The target was a YlxR domain-containing protein with the sequence: MTSSGSGTAPTPERTCVGCRTRASKGELLRLVLDGDMVRPDPRGNRPGRGAYIHFDLRCLQAAERRRAWSRAFRESRRVDASPVADHLAALGRV

The starting antibody Fv, numbered sequentially along each chain, was: VH: QVQLVQSGAEVKKPGSSVKVSCKASGGTFTEYWTHWVRQAPGQGLEWIGRIQPEIGKTNYNQKFKGRATITADKSTSTAYMELSSLRSEDTAVYYCARESAMPGSGLAYWGQGTLVTVSS VL: QIQLTQSPSSLSASVGDRVTITCSASSSIEDLYWYQQKPGKAPKAWIYQNDKLQSGVPSRFSGSGSGTDYTLTISSLQPEDFATYYCQQDQYTPGTFGGGTKVEIK

All structures and effects on binding were obtained by computation, and none by experiment.

The first trial combined heavy-chain R50W with light-chain Y92M, and the variant's predicted grip on the target was far looser than that of the starting design. Heavy-chain R50 had formed a salt bridge with target E13 while lying against target R22, despite their like charges, and light-chain Y92 had rested on target P10, T11 and P12. The variant could not be placed reliably, and either the lost charge or the lost tyrosine ring may have been responsible.

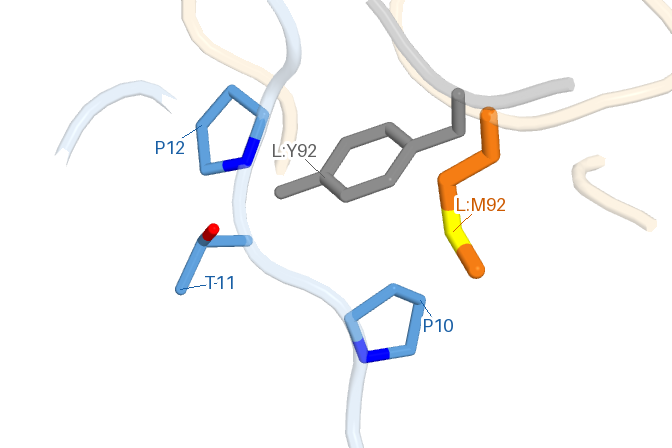
Light-chain Y92M overlaid on the earlier design's pose, with the old side chain in gray, the new one in orange and target P10, T11 and P12 in blue. Here and below, any dashes link polar atoms that lie close in one sampled model; the text follows the consensus of the predictions, so the two can differ.

Computed binding strength for the light-chain Q91W variant was far lower than for the starting design, which remained the current lead. This CDR-L3 glutamine had lain against target P12 and made a backbone-to-backbone hydrogen bond with target E13. No dependable binding mode emerged with tryptophan, whose bulk perhaps prevented the close approach that the backbones required.

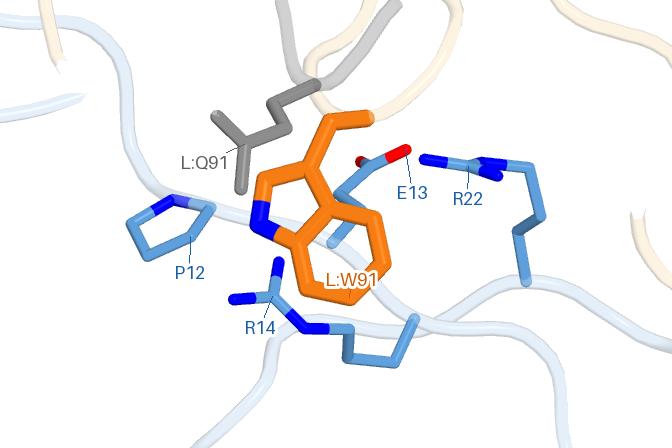
Light-chain Q91W with target P12, E13, R14 and R22.

When the binder carried heavy-chain A101Q and light-chain Q91Y, its expected affinity fell sharply. Heavy-chain A101, in CDR-H3, had sat against target R71, and light-chain Q91 against target P12 and E13. Both side chains grew, and their new positions were uncertain. The result was consistent with a poor fit for aromatic rings at light-chain position 91, although the heavy-chain mutation may have contributed.

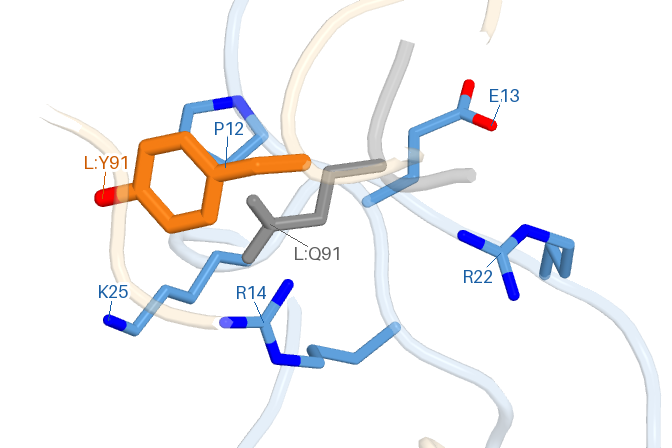
Light-chain Q91Y beside target P12, E13, R14, R22 and K25.

With heavy-chain R50S and light-chain Y48H, the modelled grip was looser than before. Serine could not reproduce the CDR-H2 arginine's salt bridge with target E13, whereas the framework tyrosine had only grazed target R49 and R74. Loss of the arginine was therefore the likelier cause, but the mutations were not separated and the variant's placement was unreliable.

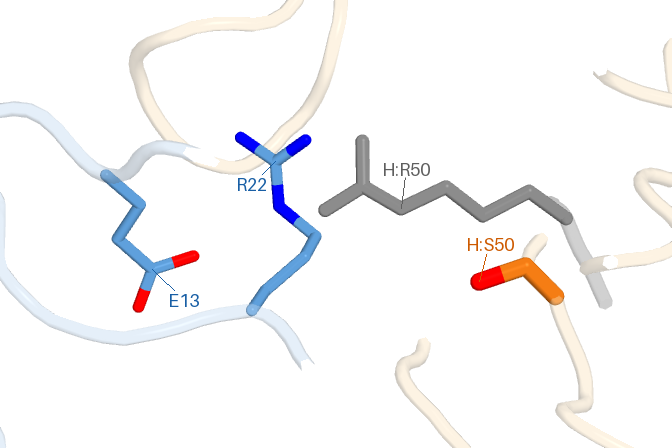
Heavy-chain R50S with target E13 and R22.

Predicted binding strength for the light-chain Q91D/Y92N variant was higher than for the current lead, and both mutations were carried forward. Light-chain D91 kept the contact with target P12 and the backbone hydrogen bond with target E13, and added a salt bridge with target R14. Light-chain N92 only brushed target P10 and T11, giving up the tyrosine's packing. A short acidic side chain beside an arginine plausibly outweighed that loss, though this trial alone could not apportion the effect.

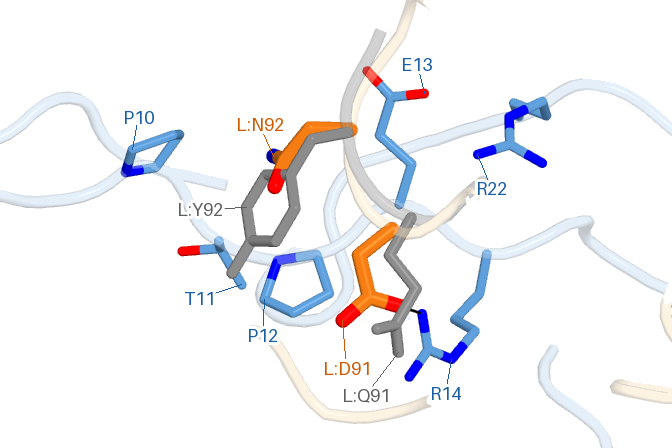
Light-chain Q91D/Y92N with target P10, T11, P12, E13, R14 and R22.

Once heavy-chain R50E/M102L was introduced, computed affinity dropped steeply and the complex was no longer well defined. Heavy-chain M102 had lain against target R74 in the current lead, and leucine preserved its nonpolar character. The change at heavy-chain position 50 was more drastic, turning the salt-bridge partner of target E13 into a like charge that would probably repel it.

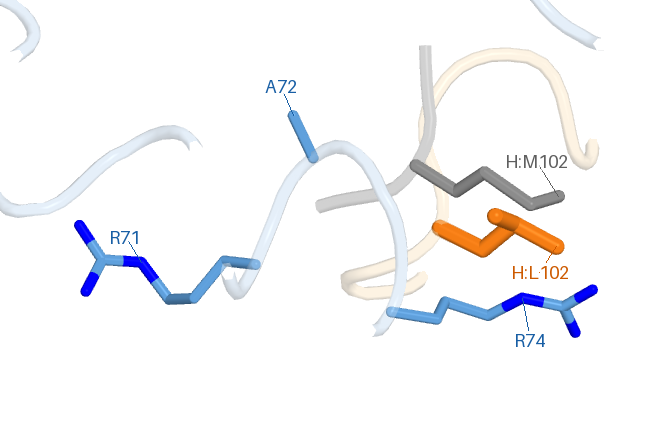
Heavy-chain M102L superimposed on the earlier design's pose, near target R71, A72 and R74.

The light-chain K52P variant's predicted grip was about as tight as before, and the mutation was not retained. The CDR-L2 lysine had made no consistent contact with the target, and proline merely skimmed target R49. The position appeared peripheral enough to tolerate both a lost charge and a more constrained backbone.

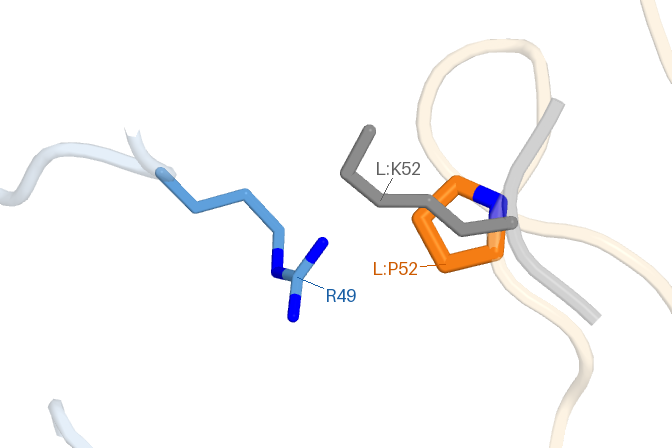
Light-chain K52P with target R49.

For heavy-chain E54V with light-chain D91R, modelled binding strength was far below that of the current lead. Heavy-chain E54 had had no regular partner on the target, but light-chain D91 had paired with target R14. Setting one arginine against another offered the readiest explanation, although the variant gave no trustworthy structure and an effect of the valine could not be excluded.

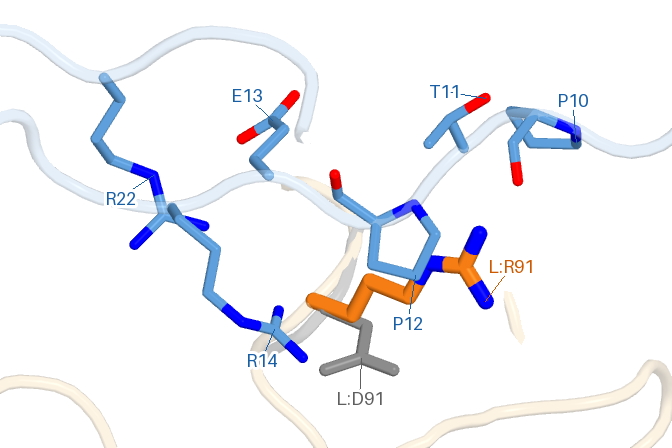
Light-chain D91R placed on the earlier design's pose, with target P10 through R14 and R22.

Giving the binder heavy-chain Y32F and light-chain E30R greatly reduced its expected affinity. Phenylalanine lacked the hydroxyl of heavy-chain Y32, which had hydrogen-bonded to target R71. Light-chain E30, in CDR-L1, had touched target P12 and formed salt bridges with target R14 and K25, so arginine would have brought positive charge to an already basic patch. Either change could have accounted for the result, and the new geometry was unresolved.

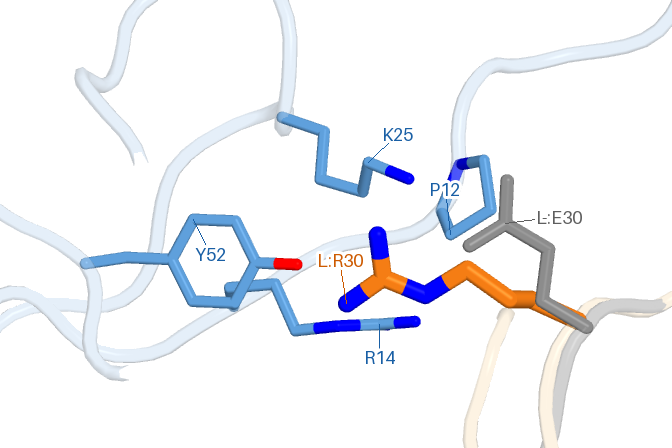
Light-chain E30R overlaid on the earlier design's pose, with target P12, R14, K25 and Y52.

The light-chain D91L variant's computed grip was far looser than before, with no reliable placement on the target. Leucine resembles aspartate in its branched shape but has no charge to offer target R14. Since neutral glutamine had supported a defined complex, the lost salt bridge was probably only part of the explanation, and a nonpolar group may also have suited these charged surroundings poorly.

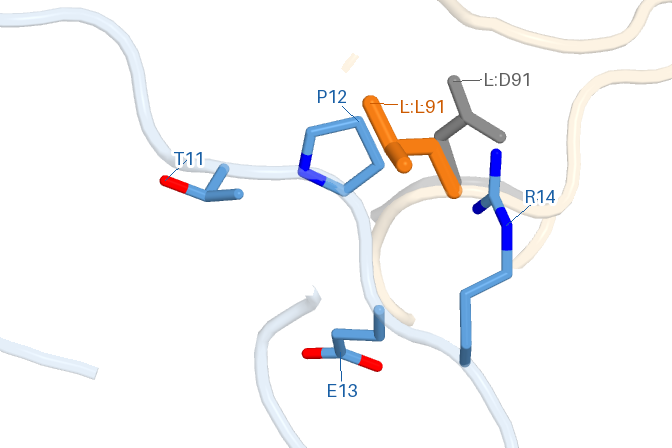
Light-chain D91L set on the earlier design's pose, beside target T11, P12, E13 and R14.

Predicted binding strength for the heavy-chain E31S variant was lower than for the current lead. The CDR-H1 glutamate had made a backbone hydrogen bond to target R20, lain against target R66 and formed a salt bridge with target R71. Serine kept only the backbone bond, suggesting that the reach and charge of the side chain mattered among these arginines.

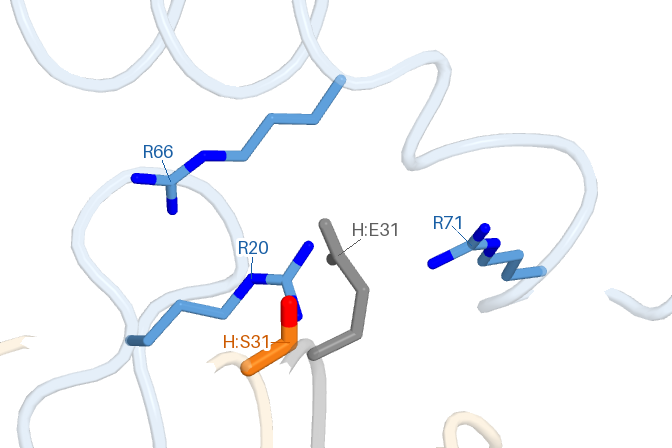
Heavy-chain E31S with target R20, R66 and R71.

When the binder carried light-chain T93L, its modelled affinity fell a long way. The CDR-L3 threonine had hydrogen-bonded to target E13. Leucine would have removed the hydroxyl and put a larger, nonpolar group beside the carboxylate, which may explain why no convincing complex was obtained.

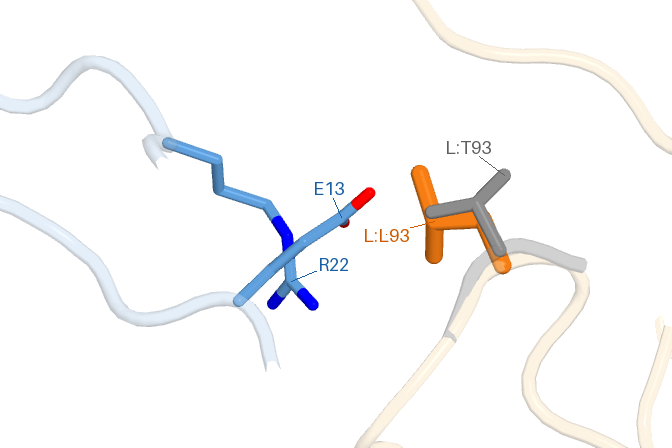
Light-chain T93L superimposed on the earlier design's pose, with target E13 and R22.

The heavy-chain W33D variant's predicted grip was much looser than before. In the current lead this CDR-H1 tryptophan had lain against target R22, and a broad aromatic ring is well suited to supporting an arginine side chain. Aspartate offered a complementary charge but left the binding mode uncertain, which suggested that the site depended more on packing surface than on charge.

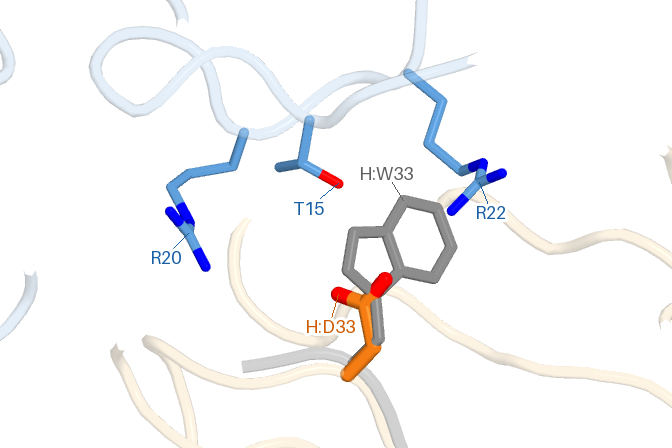
Heavy-chain W33D placed on the earlier design's pose, near target T15, R20 and R22.

Computed binding strength for the light-chain N92Y variant was higher than for the current lead, which it replaced. Where asparagine had made only glancing contact with target P10 and T11, the restored tyrosine rested on target T11 and P12, in keeping with the favorable packing of aromatic rings against proline. The design now differed from the start only by light-chain Q91D, so its advantage over the start could be assigned to that aspartate.

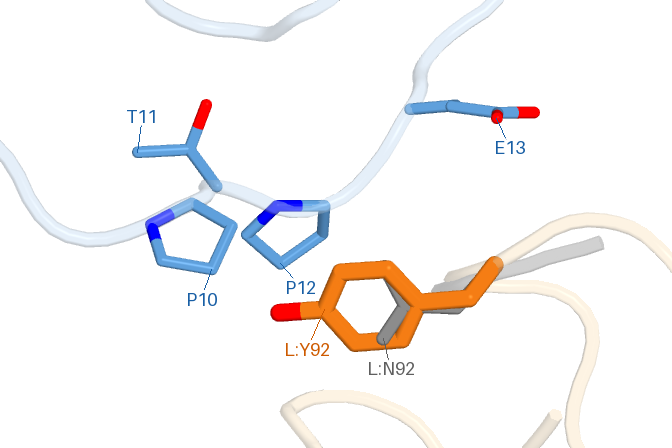
Light-chain N92Y with target P10, T11, P12 and E13.

With heavy-chain A101E added, expected affinity rose, and this variant became the current lead. The glutamate lay against target R71 as alanine had, while heavy-chain E54 gained a contact with target R20. A longer, acidic side chain may have complemented the arginine-rich surface, but it formed no salt bridge in the model, so the contacts explained the gain only in part.

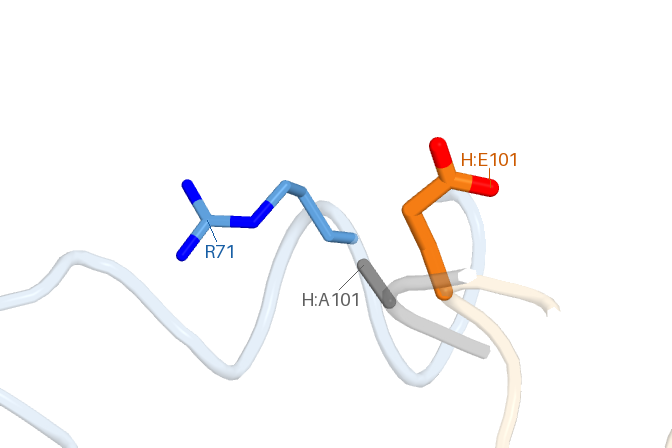
Heavy-chain A101E with target R71.

The heavy-chain M102L variant's modelled grip was essentially no tighter or looser than before, and methionine was kept. Leucine lay against target R49 and R74, just as methionine had. Elsewhere, light-chain Y48 gained packing against target R49 and heavy-chain E101 lost its packing against target R71. This tolerance, though seen in a later background, pointed to the charge reversal as the main liability in heavy-chain R50E/M102L.

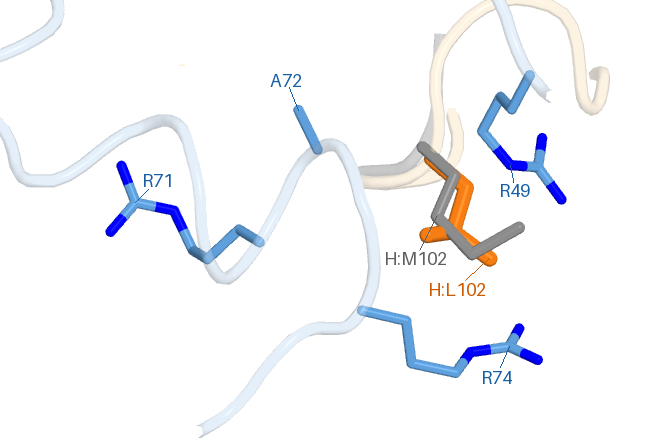
Heavy-chain M102L with target R49, R71, A72 and R74.

Predicted binding strength for the heavy-chain P103W variant was far lower than for the current lead. The CDR-H3 proline had fitted against target A51 and A72. Tryptophan kept the contact with target A72 but exchanged target A51 for T15 and V17. The new packing did not compensate, perhaps because the site favored a compact residue or because proline had helped to hold the loop in shape.

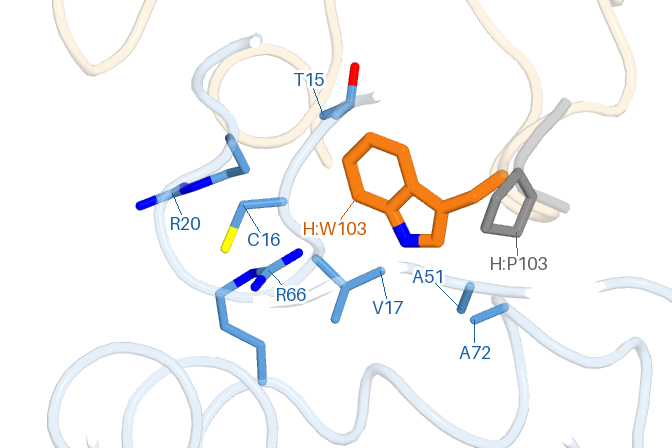
Heavy-chain P103W among target residues including T15, V17, A51 and A72.

When the binder carried light-chain Y92N/P94T, its computed affinity fell sharply and its position on the target became uncertain. Light-chain Y92 had rested on target T11 and P12, whereas light-chain P94 had made no lasting contact. Asparagine had earlier been less favorable than tyrosine yet compatible with a defined complex, so removing the proline may have added to the cost by loosening CDR-L3. That mutation was not tested alone.

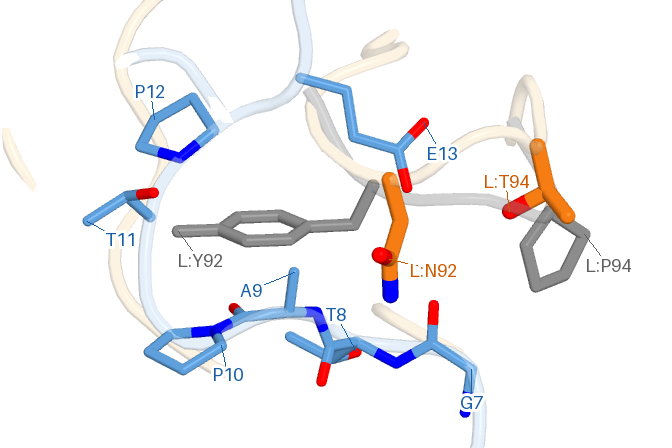
Light-chain Y92N/P94T overlaid on the earlier design's pose, with target G7 through E13.

The best design in the series carried light-chain Q91D and heavy-chain A101E. It ranked far above the start in predicted binding, and its interface was modelled with confidence. Its sequence was: VH: QVQLVQSGAEVKKPGSSVKVSCKASGGTFTEYWTHWVRQAPGQGLEWIGRIQPEIGKTNYNQKFKGRATITADKSTSTAYMELSSLRSEDTAVYYCARESEMPGSGLAYWGQGTLVTVSS VL: QIQLTQSPSSLSASVGDRVTITCSASSSIEDLYWYQQKPGKAPKAWIYQNDKLQSGVPSRFSGSGSGTDYTLTISSLQPEDFATYYCQQDDYTPGTFGGGTKVEIK

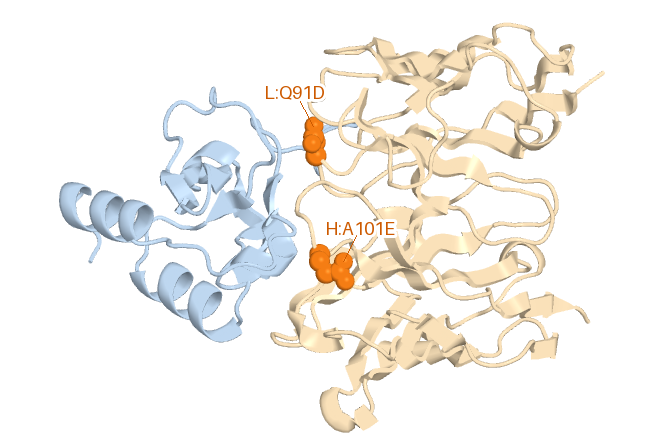
The whole final complex, with the target in pale blue, the binder in pale orange and the side chains of light-chain Q91D and heavy-chain A101E as orange spheres.

Taken together, the predictions favored a binder that met this target's basic surface with well-placed acidic side chains. Light-chain E30, D31 and D91 gathered around target R14, with the glutamate also reaching target K25, and light-chain D90 paired with target R22. Heavy-chain E31 formed salt bridges with target R66 and R71, the latter also contacted by heavy-chain Y32 and E101. The acidic target E13 was the exception, and it was best served by a positive charge at heavy-chain position 50, a small hydrogen-bonding residue at light-chain position 93 and the backbone of light-chain position 91.

Charge was complemented by shape. The predictions favored tryptophan at heavy-chain position 33 against target R22, tyrosine at light-chain position 92 against target T11 and P12, and a compact proline at heavy-chain position 103 against target A51 and A72. Methionine and leucine served about equally at heavy-chain position 102, and light-chain position 52 tolerated proline. The changes they disfavored were aromatic, nonpolar or basic residues at light-chain position 91, bulk at heavy-chain position 103, and loss of the acid at heavy-chain position 31, the ring at heavy-chain position 33 or the hydroxyl at light-chain position 93. On the weaker evidence of paired mutations, they also argued against replacing heavy-chain R50, reversing the charge of light-chain E30 or removing light-chain P94.